Side-chain changes in a nanobody against a PTS EIIA domain

A protein surface made mostly of loops and rich in carboxylates poses a chemical problem. Its charged and polar groups are well served by water, so a binder has to replace the hydrogen bonds it displaces while finding nonpolar surface to bury. The site considered here is of this kind, with some helical residues at its edges. It belongs to a PTS EIIA type-2 domain-containing protein from Corynebacterium, and the sequence may cover just one domain. The binder is a nanobody (VHH) of 122 residues. All structures and all shifts in binding described here are computed, and none has been checked by measurement.

Target sequence: MSTPQSLAGLIDPELVELNAPYSSKQEVFEAVAKRLVTKGVVSDADALIRDIEFRETQGKTGIGNLIAIPHAKSSSVNSPSVSVIVLDQEIEWETLDDAGVQGIILFAVNDQPEGAREHLRLLSLFARKLAHTKVTDALIHASSTDDVVAAFA

Starting nanobody: QVQLQESGGGLVQAGGSLRLSCAASGSSISRRTMGWYRQAPGKEREFVATITGRGSTNYADSVKGRFTISRDNAKNTVYLQMNSLKPEDTAVYYCAVAVLRGSRGVLVPAYWGQGTQVTVSS

Here is the predicted structure of the unmutated complex.
């Protein structure tokens, strides 16, 4: 049986937050980590946050067009996840185009070899779509979870 | 990268009006918080007004009731309507994107335009 996985199908509506009031990277990471613990996806919110923050020191995750793709391989992650946050206001972030960020797609995967493969797969799939300004614009202007899913269809 | 170009400045008599425009290119500003700032000779740049992507506005006390910031997202443009101008309003006016900075989330200007001169004669 084929397991065709549309990019839209990788987005859990419960992990999408629109018009989010967060004003810093730290607030974003905290909100996502808490949500992932509540869903049983992550076992230790602080551990995930430390792993994301460590990754942030290794290179820019702001890819331009107001989008960031923070990510971590972490022993605290029980199953791979994609979280989508669209902020109410642009926040400062280290980006390739020296602009800020308003759309965030956060990947969390396990730090074992299997998680590393999943990490590469998720980044490859999302990066391909996020290369198109129509996709990033649709994400930034999304008014519903369906809009987010449609942006990645 | 967004590029901002101000226009509409000029010489005007006290009590007069001007409308400044800030045209953005390179990216959409429709969801971004935009602001106007000004710099009088020998002074530092000071805040004038901001408008959020949702249309919420904030003004410096010195311009409240006289200046109105607005936006036209279809034209990718922000405006500053300046009424009842005073000689004290003489300055170079700059458009900028406002971005939340730091852990306390303070709005600060970034990504400046080139500026447009406004001179108010008595």
């Amino acid at each position: 049986m084929s397991t065709p996985q549309s990019l839209a199908g990788l987005i859990d509506p419960e992990l999408v937050e629109l018009n989010a009031p967060y004003s810093s990277k730290q607030e974003v990471f905290e909100a996502v980590a808490k949500r992932l613990v509540t869903k049983g996806v992550v076992s230790d919110a602080d551990a995930l946050i430390r792993d994301i923050e460590f990754r942030e020191t290794q290179g820019k995750t702001g890819i331009g067009n107001l989008i960031a793709i923070p990510h971590a391989k972490s022993s605290s992650v029980n199953s791979p996840s994609v979280s989508v946050i669209v902020l109410d206001q642009e926040i400062e972030w280290e980006t390739l185009d020296d602009a800020g960020v308003q759309g965030i797609i956060l990947f969390a995967v396990n730090d074992q070899p299997e998680g590393a493969r999943e990490h590469l797969r998720l980044l490859s799939l999302f990066a391909r779509k996020l290369a198109h300004t129509k996709v990033t614009d649709a994400l930034i202007h999304a008014s519903s979870t369906d809009d987010v899913v449609a942006a990645f269809a | 990268q967004v590029q901002l170009q101000e226009s509409g400045g000029g010489l005007v008599q006290a009590g007069g009006s001007l409308r400044l425009s800030c045209a953005a290119s390179g990216s959409s500003i429709s969801r971004r918080t935009m602001g106007w700032y000004r710099q009088a000779p020998g002074k530092e740049r000071e805040f004038v007004a901001t408008i959020t992507g949702r249309g919420s506005t904030n003004y410096a006390d010195s311009v409240k009731g006289r200046f109105t910031i607005s936006r036209d997202n279809a034209k990718n443009t922000v405006y500053l309507q300046m009424n009842s101008l005073k000689p004290e309003d003489t300055a170079v006016y700059y458009c900028a994107v406002a971005v939340l900075r730091g852990s306390r989330g303070v709005l600060v200007p970034a990504y400046w335009g080139q500026g447009t001169q406004v001179t108010v004669s008595s």

Residues are numbered sequentially along each chain, without an antibody numbering scheme. In the starting model, the binder's CDR3 lies along the target's Q89 to E92 stretch, while CDR1 reaches from the target's E90 to its I140 and H141, and CDR2 meets its N19 and D88. Each mutant is made from the best design so far and compared with it.

1. After N58D, the binder is predicted to show a gain in affinity over the starting design. Position 58 is in CDR2, and neither the asparagine nor the aspartate keeps up a contact with the target. The change swaps an amide for a carboxylate of nearly the same shape, and the contacts do not explain why that helps. N58D is carried forward.

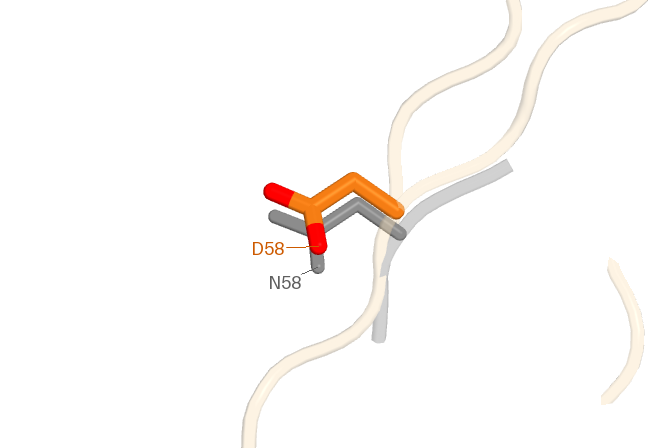
N58D in close-up, with the old side chain gray and the new one orange; target residues, blue in these views, are too distant to appear here. The close-ups each come from a single predicted structure, whose polar contacts are dashed; the description keeps to bonds found in a majority of the models.

2. Computed for R31E: much weaker binding to the target. In CDR1, R31 lies against the target's I140 and H141, hydrogen-bonds to the I140 backbone, and uses its own backbone to bond with the target's Q102. With glutamate, the binder can no longer be placed reliably. A shorter side chain of opposite charge probably cannot cover the same surface or donate that bond to I140. R31 stays.

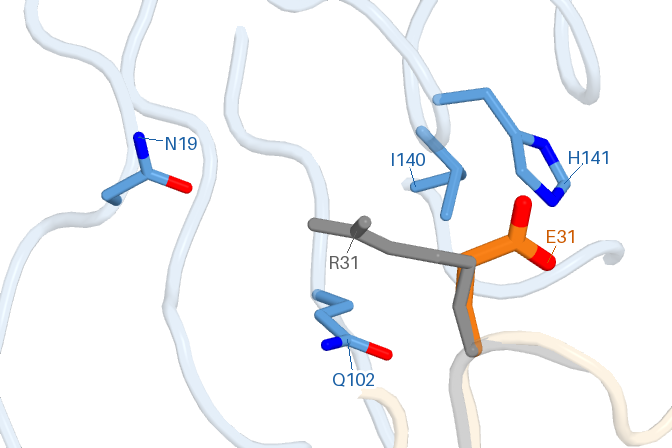
R31E laid onto the earlier design's pose, with target residues N19, Q102, I140 and H141.

3. Introduced into this binder, S103N is predicted to be a neutral change for binding. This CDR3 serine only grazes the target's S24 and E27, and the asparagine likewise just brushes S24 and Q26. An amide can both donate and accept hydrogen bonds, but here it makes no firm ones, which fits the flat result. The change is not kept.

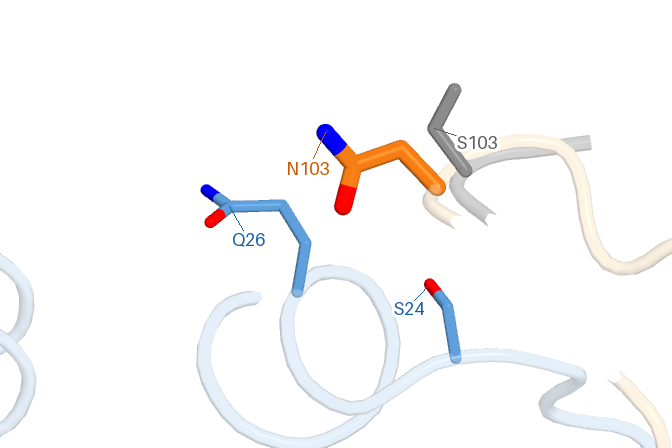
S103N beside target residues S24 and Q26.

4. The predicted verdict on V97R is strongly detrimental. V97, at the base of CDR3, has only a glancing contact with the target's E90, and the arginine mutant yields no dependable model of the complex. A positive charge near a glutamate might look attractive, but the binder's R32 already pairs with E90. The long side chain may crowd that pair or disturb the base of the loop. Valine is retained.

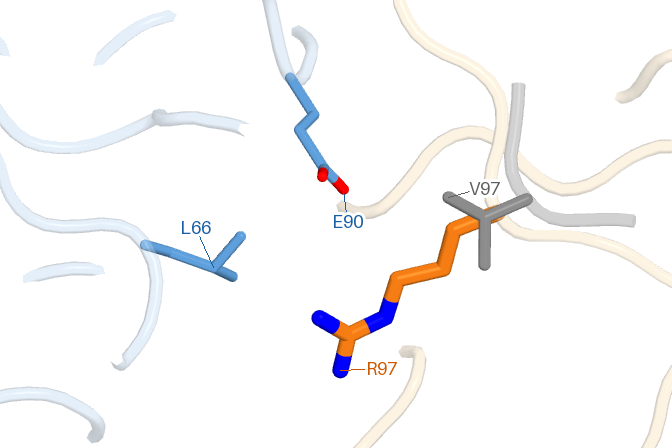
V97R with target residues L66 and E90.

5. For the S30K mutant, predicted binding to the target deteriorates. S30 in CDR1 hydrogen-bonds to the target's H141, whereas lysine merely rests against that histidine. A short hydroxyl seems well placed to meet the imidazole ring, and contact from a long, flexible chain apparently does not make up for the lost bond. Serine stays.

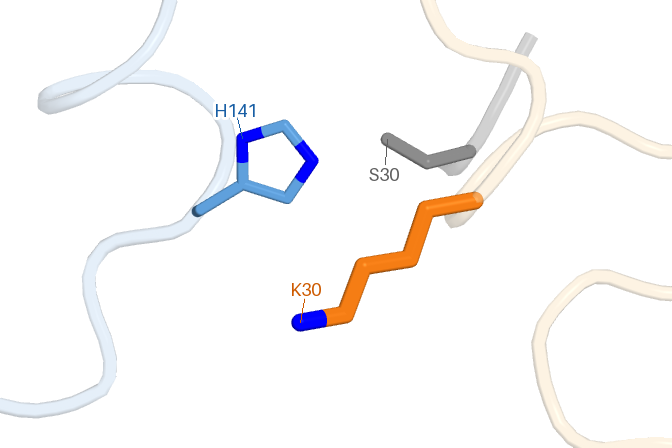
S30K next to target residue H141.

6. After L100Y, the binder is expected to show a large loss in affinity relative to the best design so far. L100 in CDR3 nestles among the target's S23, Q89 and I91, while its backbone hydrogen-bonds to the backbone of E90 and E92. The tyrosine mutant has no trustworthy bound arrangement. A rigid aromatic ring is probably too large for this niche, and making room for it could pull the paired backbones apart. The change is dropped.

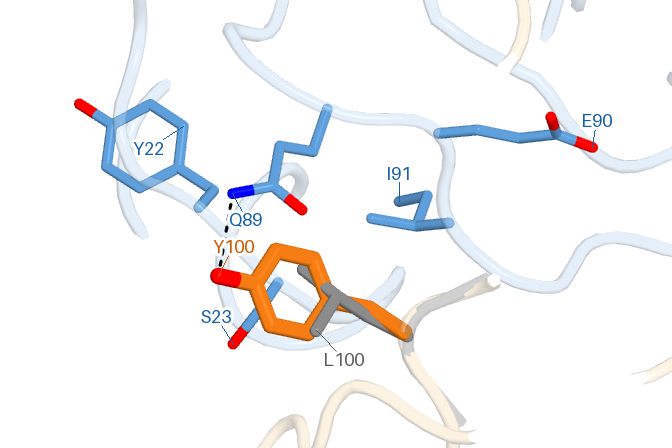
L100Y among target residues Y22, S23, Q89, E90 and I91.

7. Computed for Y111N: tighter binding to the target. Y111, late in CDR3, lies over the target's D98 and A99 and hydrogen-bonds to the backbone of both. The smaller asparagine makes no lasting contact with the target, so the contacts alone do not account for the gain. The ring may have imposed some strain, a reminder that a visible contact need not be a net benefit. Y111N joins N58D in the best design so far.

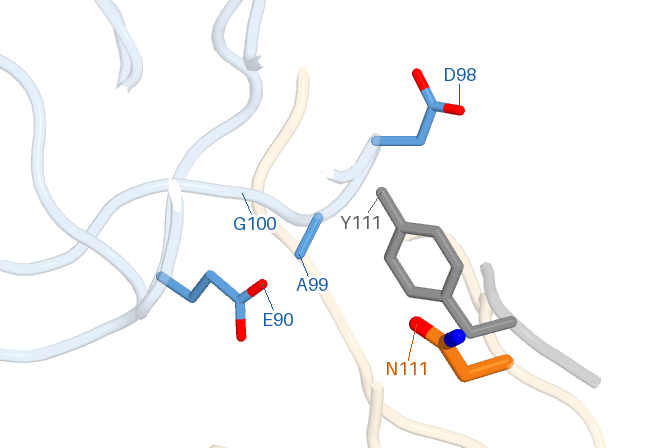
Y111N with target residues E90, D98, A99 and G100.

8. Introduced again, now alongside N111, L100Y is predicted to be a major setback for binding. Leucine still sits against the target's S23, Q89 and I91 and pairs its backbone with E90 and E92, and tyrosine again leaves the binder's position uncertain. The same result in two backgrounds supports a local problem of size and shape. L100 remains.

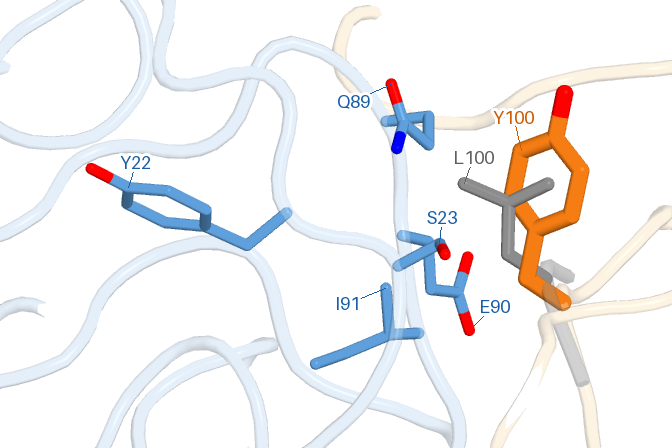
L100Y in the newer background, with target residues Y22, S23, Q89, E90 and I91.

9. The computed verdict on A98L is detrimental. The binder's A98, in CDR3, has no persistent contact with the target. In the mutant, the backbone of L98 hydrogen-bonds to the target's Q89, and the binder's L107 also comes to rest on Q89. In exchange, the binder loses the contact of T52 with Q89, the bond from Q1 to the target's D97 backbone, and the salt bridge from R54 to the target's D88. The extra bulk seems to shift the interface at a net cost, and alanine is kept.

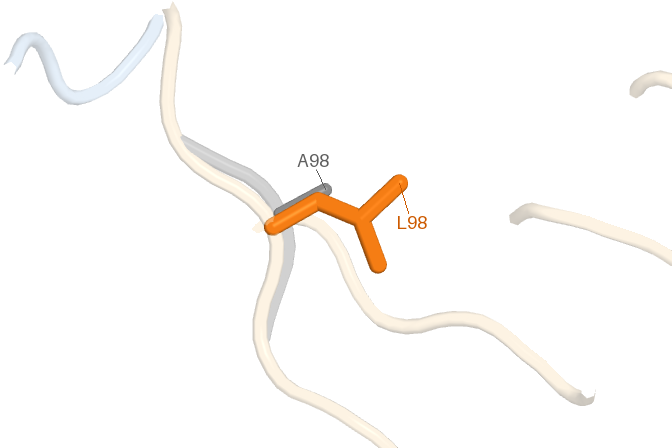
A98L, with no target residue near enough to be drawn.

10. For the S103N/A110I mutant, predicted binding to the target improves. Both changes are in CDR3. Where S103 only skimmed the target's S23 and E27, N103 hydrogen-bonds to S24 and Q26, lies against E27, and bonds to S23 through its backbone. I110 reaches the target's A99, a small nonpolar contact that A110 did not make, while the binder's T52 loses touch with Q89. S103N was neutral by itself in an earlier background and A110I is never tried alone, so neither can be given the credit. Both are carried forward.

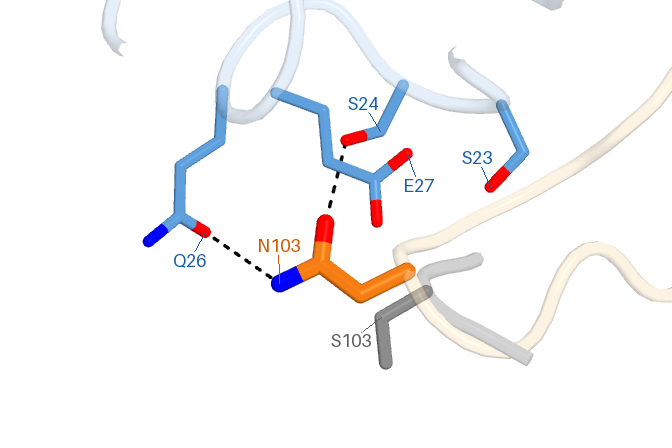
The S103N change with target residues S23, S24, Q26 and E27.

11. After R101N, the binder is predicted to show a steep loss in affinity. R101 in CDR3 lies along the target's E92 and forms a salt bridge with it. Asparagine still touches E92 and hydrogen-bonds to it, but has no charge to offer. Nearby, the binder's G102 alters its bond to the target's S23, now backbone to backbone, and N103 loses its bonds to S23 and S24. The arginine probably both pairs with the carboxylate and steadies the next residues of the loop. It is retained.

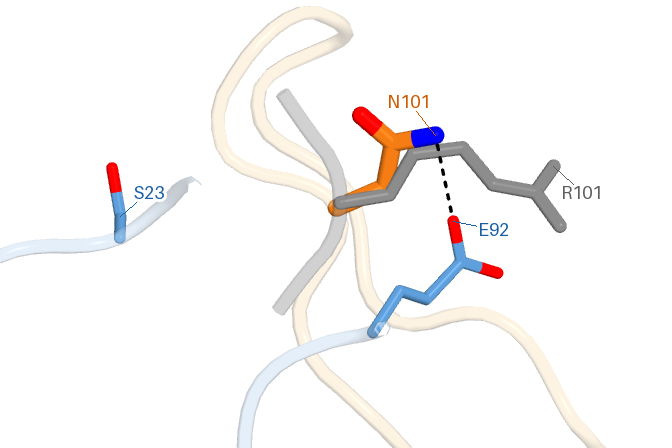
R101N with target residues S23 and E92.

12. Computed for V99T/G102S: far weaker binding to the target. In CDR3, V99 sits against the target's E90, I91 and E92, and the backbone of G102 hydrogen-bonds to the target's S23. The double mutant cannot be positioned with any certainty. Threonine puts a hydroxyl where valine had a methyl group, and serine restricts the backbone angles open to glycine. Either or both could be responsible, and neither is kept.

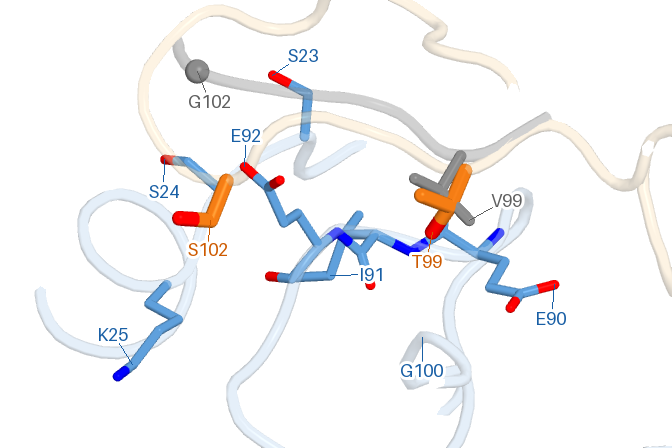
V99T/G102S laid onto the earlier design's pose, with target residues S23, S24, K25, E90, I91, E92 and G100.

13. Introduced into this binder, R101Y is expected to be a severe setback for binding. Tyrosine cannot reproduce the arginine's salt bridge to the target's E92, and no convincing complex emerges. A small amide and a large aromatic have now both fared badly here, which suggests that hydrogen-bonding ability and bulk are poor substitutes for a long, positively charged side chain. R101 stays.

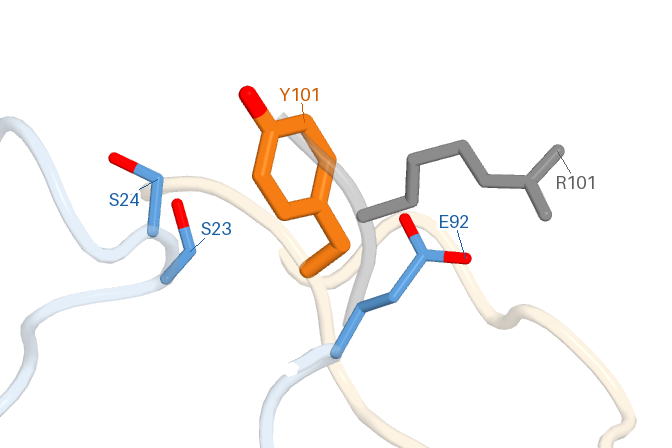
R101Y laid onto the earlier design's pose, with target residues S23, S24 and E92.

14. The predicted verdict on N103D is heavily detrimental. The asparagine engages the target's S23, S24, Q26 and E27, while the aspartate holds on to none of them. Lost contacts may be only part of the cause, since serine was tolerated here earlier with hardly any. Aspartate also brings a negative charge toward the target's E27, and repulsion plausibly drives the loop away. Asparagine is kept.

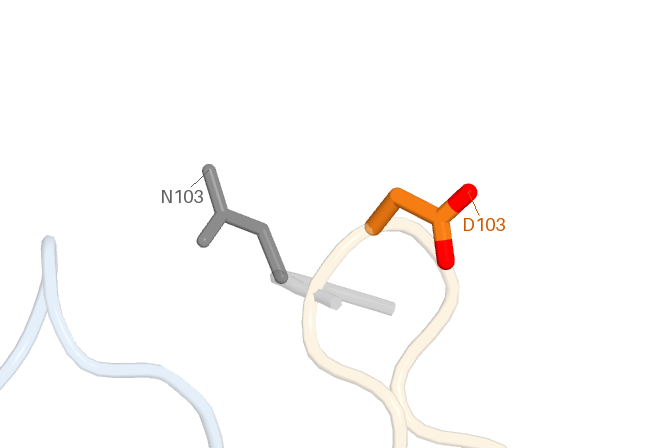
N103D with the old binder laid onto the new pose, where no target residue is close enough to be drawn.

15. For the R32F mutant, predicted binding to the target deteriorates sharply. R32 in CDR1 leans on the target's L66 and forms a salt bridge with E90. With phenylalanine, the modelled binder has no well-defined place on the target. A ring might suit the leucine, but it would leave the glutamate without its partner. Arginine appears to serve both, with a hydrocarbon stem and a charged tip, and it remains.

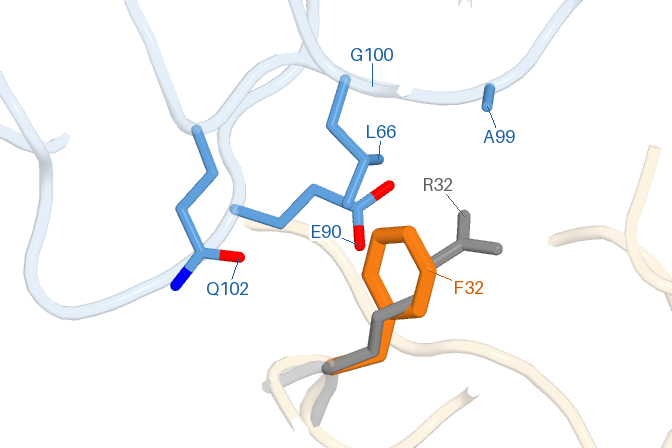
R32F laid onto the earlier design's pose, with target residues L66, E90, A99, G100 and Q102.

16. After R104Y, the binder is predicted to show a loss in affinity relative to the best design so far. Arginine and tyrosine at this CDR3 position both make only fleeting contact with the target's S23, so direct contacts offer no explanation. The positive charge may help at a distance from this acidic surface. The change is not adopted.

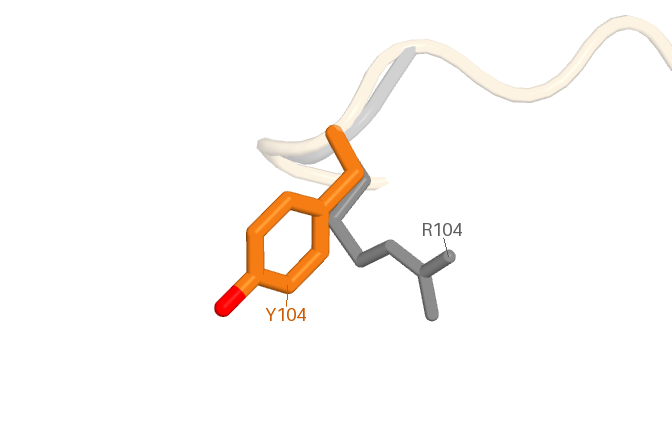
R104Y, with no target residue close enough to appear.

17. Computed for R54M/N103H: much weaker binding to the target. R54 in CDR2 hydrogen-bonds to the target's N19 and forms a salt bridge with D88, and uncharged methionine keeps neither contact. In CDR3, H103 preserves the backbone bond to the target's S23 but gives up the asparagine's contacts with S24, Q26 and E27. Two separate polar patches are weakened at once, so the loss cannot be divided between the changes. Both are left behind.

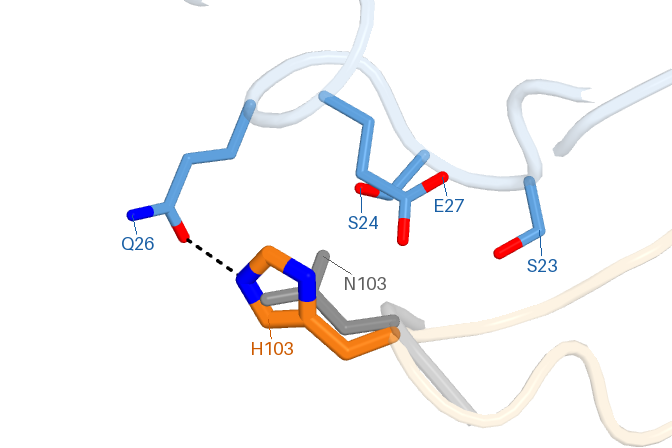
The N103H change with target residues S23, S24, Q26 and E27.

The best design overall is that of mutant 10, which carries N58D/S103N/A110I/Y111N. It is predicted to bind far better than the starting nanobody, and its interface is modelled with confidence.

Final nanobody: QVQLQESGGGLVQAGGSLRLSCAASGSSISRRTMGWYRQAPGKEREFVATITGRGSTDYADSVKGRFTISRDNAKNTVYLQMNSLKPEDTAVYYCAVAVLRGNRGVLVPINWGQGTQVTVSS

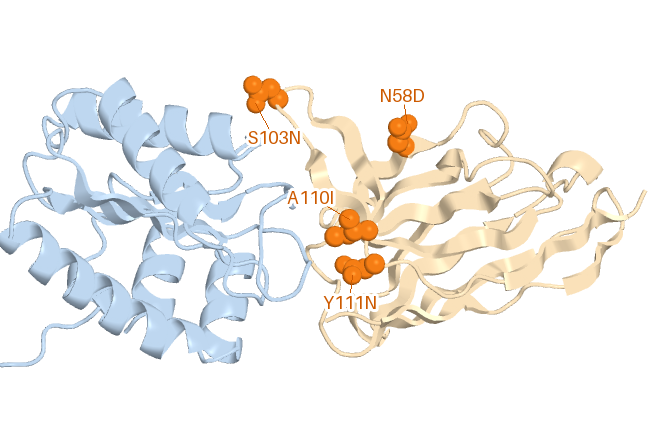
The whole final complex, with the target pale blue, the binder pale orange, and the side chains that differ from the start as orange spheres.

For this target, the predictions favor a CDR3 that pairs its backbone with the target's E90 and E92, with leucine at binder position 100 fitted against Q89 and I91. V99 and G102 flank it, though they were only changed together. Around this core, the models favor arginines facing the carboxylates: binder R32 for the target's E90, R101 for E92 and, on less direct evidence, R54 for D88. The target's I140 and H141 are best met by the binder's long R31 and the small hydroxyl of S30.

At the edges, the predictions favor the combination of a neutral amide at binder position 103, facing the target's S24, Q26 and E27, with isoleucine at 110 against the target's A99. They also prefer aspartate at 58 and asparagine at 111, for reasons the contacts do not reveal. They argue against acidic side chains at 31 and 103, against the bulkier residues tried at 97, 98 and 100, and against trading the arginines at 32, 101 and 104 for aromatic rings.